Side-chain changes in a nanobody designed against cyanophage Pam3 gp18

The target is a cyanophage baseplate Pam3 plug gp18 domain-containing protein, possibly a single domain of it: MEKMNQIVISALPFQEFSCVLDGQNCVIRLRQVAEYLFCDLMVEGVQIFAGRRCCVGTDINCYPTPLFSGRLFFVDTLGNSDPQYEGLNSRWILIYEEAGNAVTTAGN

The starting binder is a nanobody (VHH): QLQLVESGGGLVQAGGSMRLSCAASGTSSIVDMGWHRQAPGKQRELVAKILLENIDYDDSVKGRFTISRDNTKNTVYLQMNSLKVEDTAVYYCAAWGVGYRPRLYWGQGTQVTVSS

Here is the predicted structure of the unmutated complex.
Amino acid sequence: MEKMNQIVISALPFQEFSCVLDGQNCVIRLRQVAEYLFCDLMVEGVQIFAGRRCCVGTDINCYPTPLFSGRLFFVDTLGNSDPQYEGLNSRWILIYEEAGNAVTTAGN
Amino acid sequence: QLQLVESGGGLVQAGGSMRLSCAASGTSSIVDMGWHRQAPGKQRELVAKILLENIDYDDSVKGRFTISRDNTKNTVYLQMNSLKVEDTAVYYCAAWGVGYRPRLYWGQGTQVTVSS
């Protein structure tokens, strides 16, 4: 079984939604500013990061903490470009990958 | 990194069937595999994809084409039934590899020609 999940989102220039990741209540905010998409993440009421630029294939959670250590990234199903709001959830898919036990256990 | 090798293309009469295969090899895990096509003078368009466990088809092929994946062989198939002349195109396999170089990888393409 893959430990990755698609997070269903909308093709909107601004959105905020709740989801459960690794059993934790999360709030994700996505906002388009010019040609850049930015992400904010709150986990159990604690802000983990804000204003993080979404680049294709790059883990948005680049500094994992004990509170949230999974990987969060976009896949471009048509190419290798950074996400744009018009193509969210169709061209660009938001993926969450659960953290393993150790840093070296990708996929555990 | 991934290498993708398509097979199964060729000439077929309208109303006929054809099965394409795409084998992936390399060091990257794969999160998305699918088929795209490019007809002469047109832009490359998505035909079908499997992302994780979700399957999506272009409206023009729904009910006629079936995508499937054999994870033990890292192979994706496209079964094309009730083929039409407008299905004529070069069909490309694409796969998103995760890990060191996360990106979309492409195959070389295989020609599918549907004659009336």

The site combines target strand residues, including nonpolar M4, F73, V75 and I93, with target loops at V56–G57 and T77–N80. The binder meets it mainly through its loops CDR1, CDR2 and CDR3. Numbering is sequential along each chain and follows no antibody scheme. Each binder mutant is compared with the parent sequence, meaning the best design so far. All structures and binding effects are computed, and would need experiments to confirm them.

L104Y changes a CDR3 leucine that rests on target L78 and G79 and hydrogen-bonds through its backbone to target N80. The modelled interaction gets weaker. The mutant cannot be placed reliably, so its contacts are unknown; tyrosine's length or polar hydroxyl may suit this loop poorly.

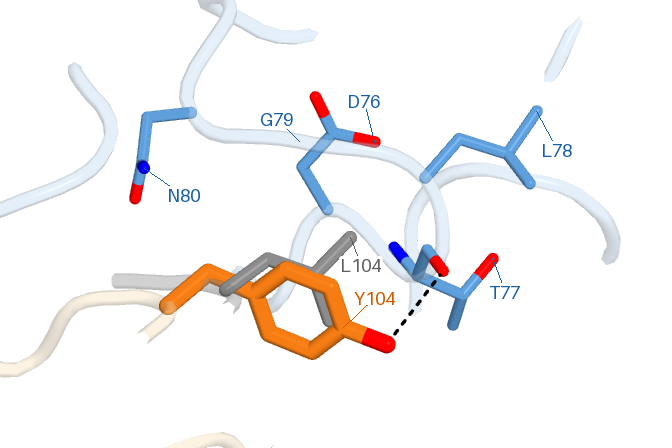
L104Y beside target D76–N80, with the old side chain gray, the new one orange and target residues blue. In every panel, a dashed line is a polar contact in that particular model; the description keeps to bonds found in a majority of the models.

L52V shortens a CDR2 leucine lying along target M4, N5 and Q6. The predicted effect is negative. No dependable binding geometry emerges, but valine may be too short to reach this strand.

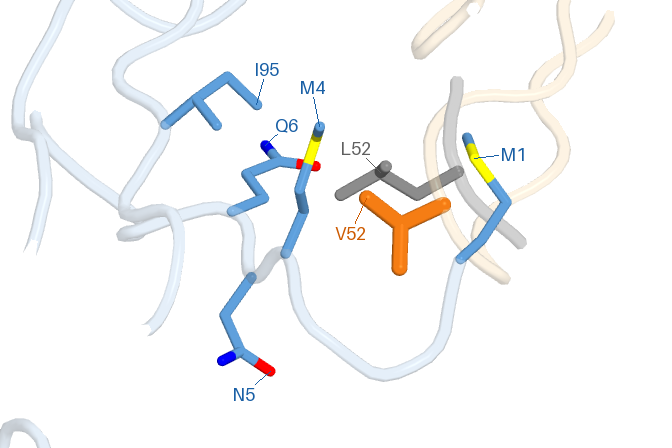
L52V near target M4, N5 and Q6.

R103D reverses the charge of a CDR3 arginine that only grazes target N80. The calculation strongly disfavors it and leaves the binder's position uncertain. So marginal a contact does not explain the loss, which might involve electrostatics or CDR3 shape.

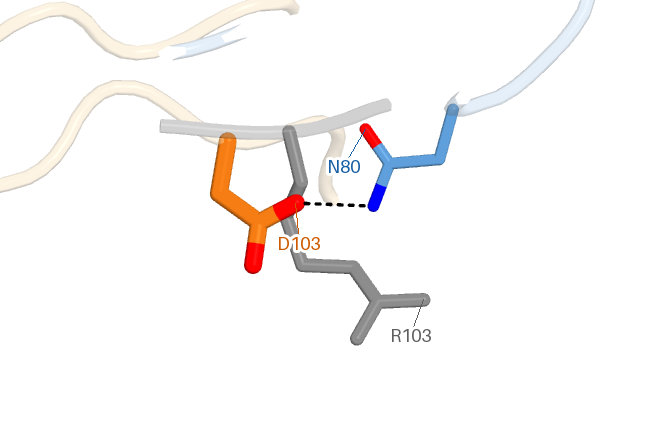
R103D next to target N80.

R103T and L104S put small polar residues in place of the arginine near target N80 and the leucine on target L78 and G79. The pair is predicted to be very damaging. The complex is poorly defined, and although lost leucine packing is a plausible cause, the two effects cannot be separated.

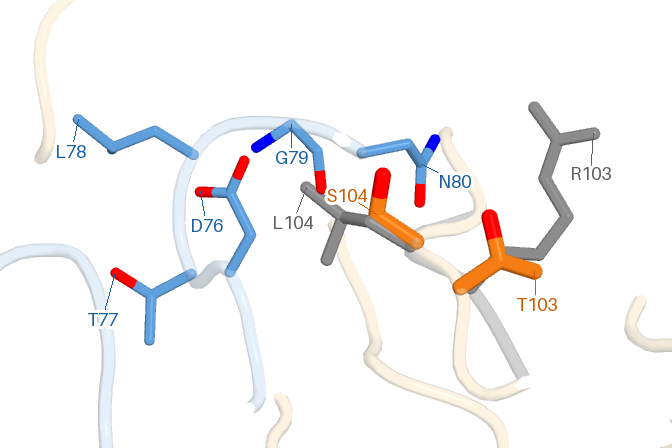
R103T and L104S, overlaid on the parent's pose, beside target D76–N80.

D32R and R103H alter two peripheral residues, a CDR1 aspartate that brushes target T77 and the arginine near target N80. Together they are expected to hurt considerably. With no trustworthy structure and no test of either change alone, the cause stays open.

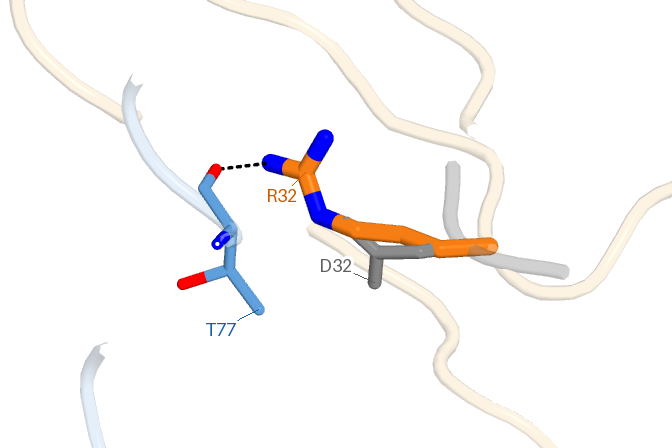
D32R next to target T77.

K49Y replaces a CDR2 lysine that leans on target T77. The modelled interaction gets much weaker, and the binder finds no clear placement. A rigid ring may not fit where the slender, flexible lysine does.

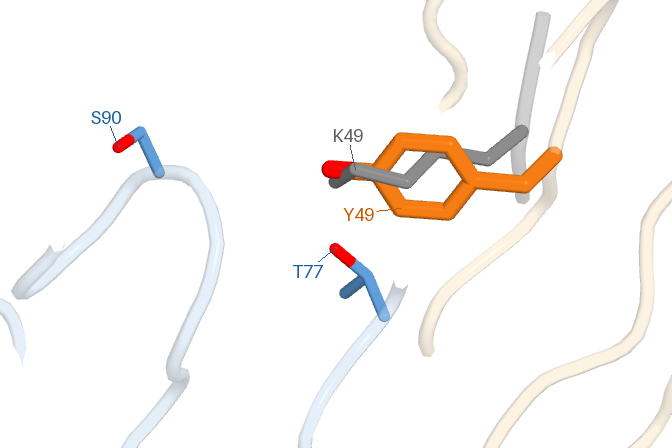
K49Y with target T77 and S90.

L51M swaps the CDR2 leucine on target I93 for an unbranched side chain of similar size. The predicted effect is strongly negative. The new contacts cannot be read with confidence, but since methionine is also nonpolar, leucine's shape probably matters.

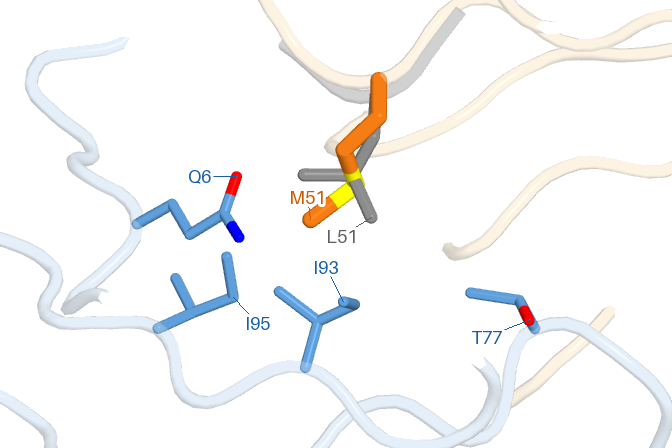
L51M among target Q6, T77, I93 and I95.

W96M and P102T change two CDR3 residues, the tryptophan covering target V56, V75 and D76 and the proline against target G57. This mutant is heavily disfavored by the calculation. Its geometry is unresolved; losing the aromatic face, the proline's stiffness or both could be responsible.

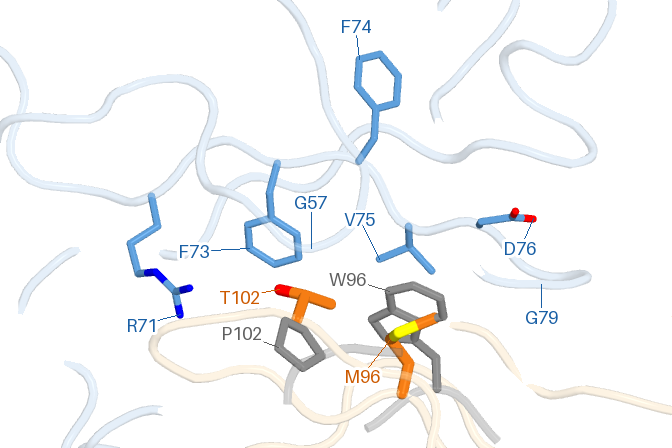
W96M and P102T near target G57, F73, V75 and D76.

N54L with W96M replaces the same tryptophan along with a CDR2 asparagine that hydrogen-bonds to target Q6. The combination is expected to hurt badly and yields no reliable complex. A leucine side chain cannot make that bond. W96M is common to this loss and the previous one, which casts suspicion on it without isolating it.

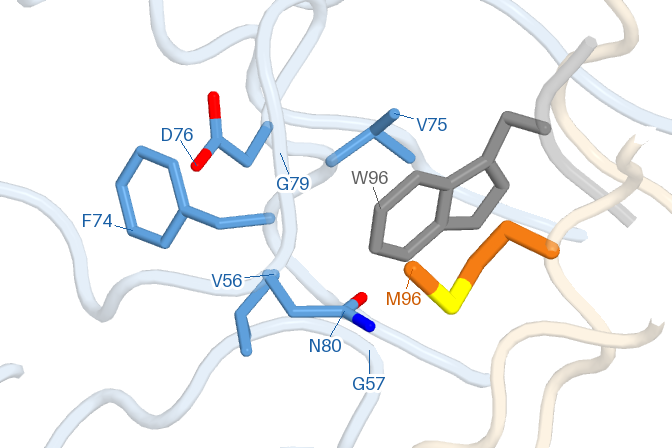
W96M facing target V56, V75 and D76.

V31I adds a carbon to the CDR1 valine touching target M4. The modelled interaction gets weaker. Isoleucine contacts target M4 and I95, but binder L52 loses target M4, and binder framework residue H36 loses target L78. The extra bulk may nudge other contacts out of place.

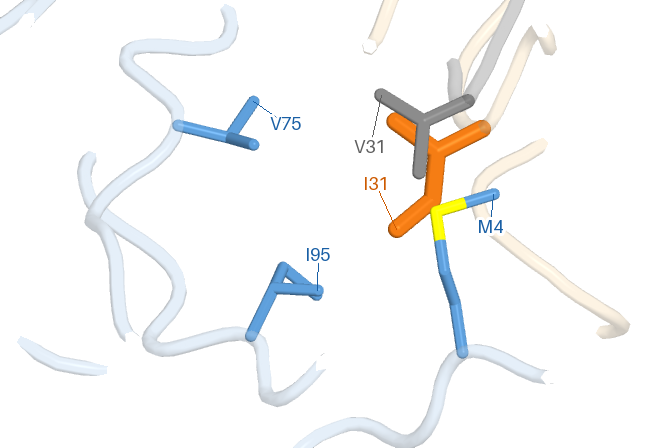
V31I with target M4, V75 and I95.

L51Y and R103N replace the leucine on target I93 and the arginine beside target N80. The predicted effect is large and negative. No credible arrangement of the two proteins results, and this mutant alone cannot show which change is responsible.

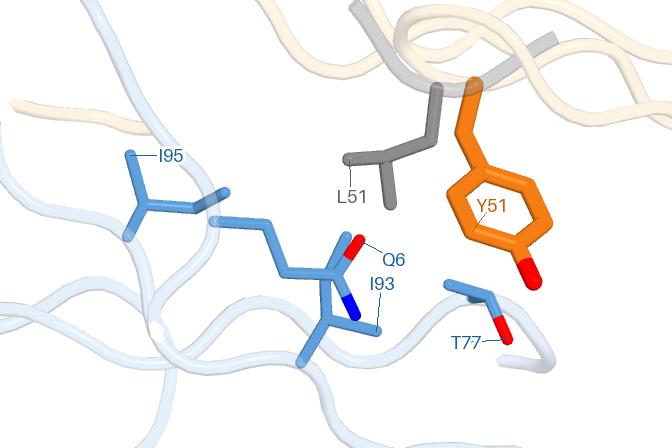
L51Y near target Q6, T77, I93 and I95.

L51Y by itself alters the contact with target I93 while keeping binder R103. It is predicted to be very damaging, again with an uncertain structure, so the tyrosine suffices for a large loss. Taken with L51M, this suggests a space fitted closely to leucine.

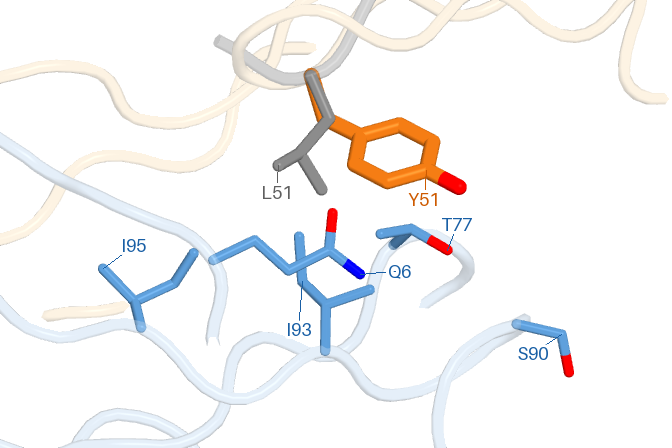
L51Y with target Q6, T77, S90, I93 and I95.

R103A trims the arginine that skims target N80 to a methyl group. The calculation disfavors it. Alanine touches N80 just as lightly, so the contacts offer no explanation. The loss is milder than with aspartate, which would fit a role for positive charge, though loop shape could also account for it.

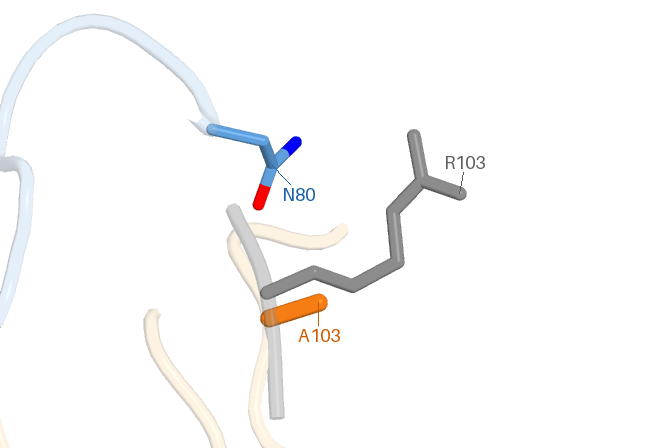
R103A beside target N80.

L52F puts a ring in place of the leucine along target M4, N5 and Q6. It is predicted to be tolerated, with no clear gain, and the parent sequence stays as it is. Phenylalanine keeps those contacts and adds target I95, while binder K49 gains hydrogen bonds to target T77 and the backbone of target S90. Considering L52V too, this position seems to need leucine's reach without benefiting from more.

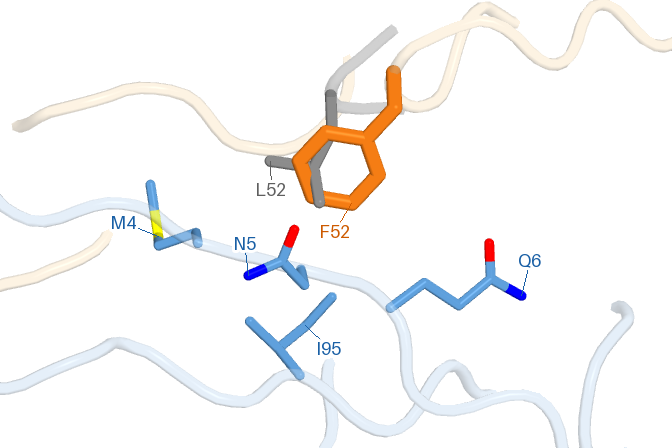
L52F alongside target M4, N5, Q6 and I95.

W96F reduces the size of the aromatic residue over target V56, V75 and D76. The modelled interaction gets stronger, and W96F enters the parent sequence. Phenylalanine retains these contacts and adds target G57, although binder H36 leaves target L78. The smaller ring probably settles more easily between the target loops while still covering the valines.

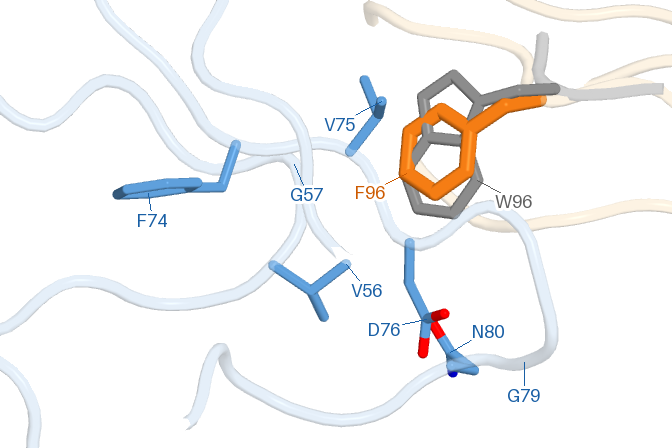
W96F among target V56, G57, V75 and D76.

D32L and G97S change the aspartate at the edge of target T77 and a CDR3 glycine with no consistent target contact. The pair is favored by the calculation, and both join W96F in the parent sequence. Binder L32 now lies against target T77, while binder S97 still has no stable partner on the target. Binder H36 regains target L78, but binder V31 loses contact with target V75 and I95, as does binder L52 with target Q6. Replacing a charge with nonpolar surface beside the threonine may help, but serine could also contribute by restricting CDR3, so neither change can take the credit.

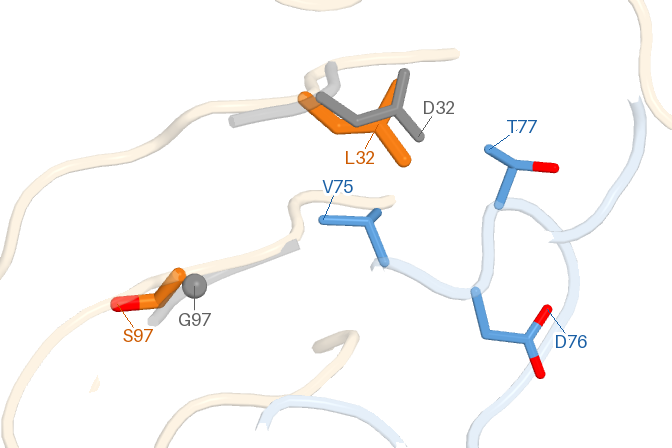
D32L and G97S with target V75, D76 and T77.

L104F enlarges the leucine that sits on target L78 and G79 and bonds through its backbone to target N80. It is predicted to be advantageous and is carried into the parent sequence. Phenylalanine preserves these interactions and also reaches target T77. Elsewhere in CDR3, the G99 backbone gains a hydrogen bond to target R71, and the P102 backbone gains one to the backbone of target G57. Binder F96 shifts its packing from target G57 to D76, and binder H36 loses target L78. The ring may seat the whole loop better. The contrast with L104Y points to the hydroxyl as a liability, although that mutant has a different parent.

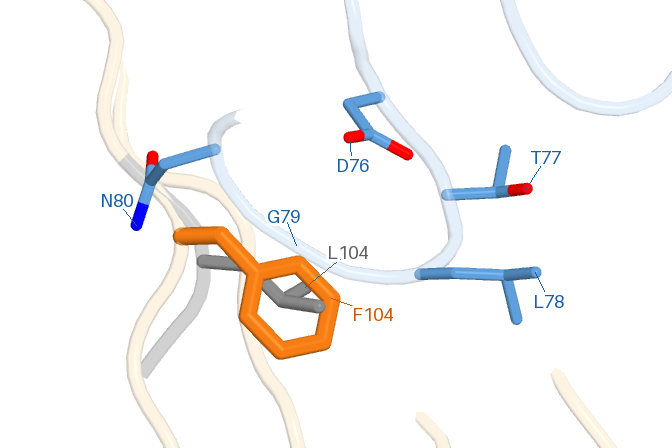
L104F beside target D76–N80.

F96N substitutes a small amide for the ring on target V56, V75 and D76. The modelled interaction gets much weaker, and the parent sequence keeps F96. Asparagine still touches target V75 and hydrogen-bonds to the backbone of target D76, but no longer reaches target V56. Binder V31 gains target V75, while binder P102 loses target T58. The new bond apparently cannot make up for the ring's nonpolar cover.

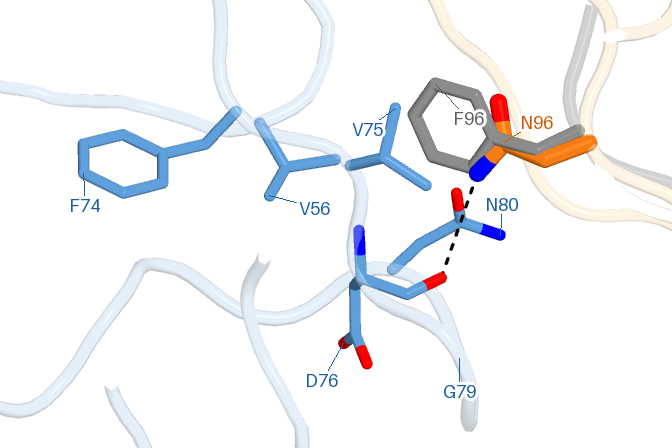
F96N facing target V56, V75 and D76.

The best design carries D32L, W96F, G97S and L104F, and its confidently modelled interface is strongly favored over the start: QLQLVESGGGLVQAGGSMRLSCAASGTSSIVLMGWHRQAPGKQRELVAKILLENIDYDDSVKGRFTISRDNTKNTVYLQMNSLKVEDTAVYYCAAFSVGYRPRFYWGQGTQVTVSS

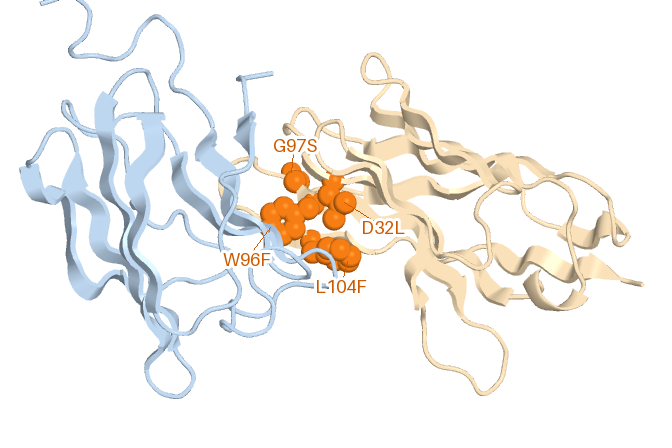
The final complex, with the target pale blue, the binder pale orange and side chains that differ from the start as orange spheres.

The predictions favor a binder with closely fitted nonpolar side chains, supported by backbone hydrogen bonds. In CDR3 they favor phenylalanine at 96, over target V56, V75 and D76, and at 104, along target T77–G79. Between these, binder V98 covers target M4 and F73, and binder P102 meets target G57, T58 and F73. The backbone of this loop bonds to target G57, R71 and N80.

In CDR1 the calculation prefers valine at 31 against target M4, and leucine at 32 against target T77, the latter tested only together with binder S97. In CDR2 it prefers lysine at 49 on target T77, leucine at 51 on target I93, and leucine or phenylalanine at 52 along target M4–Q6. Binder R103 is worth keeping despite its slight contact, since every mutant lacking it is disfavored.

The predictions argue against a small polar residue at binder position 96, tyrosine at 49, 51 or 104, and even the conservative changes V31I, L51M and L52V. On this target, an added contact or hydrogen bond does not by itself improve predicted binding, and the size and shape of each side chain appear to matter more.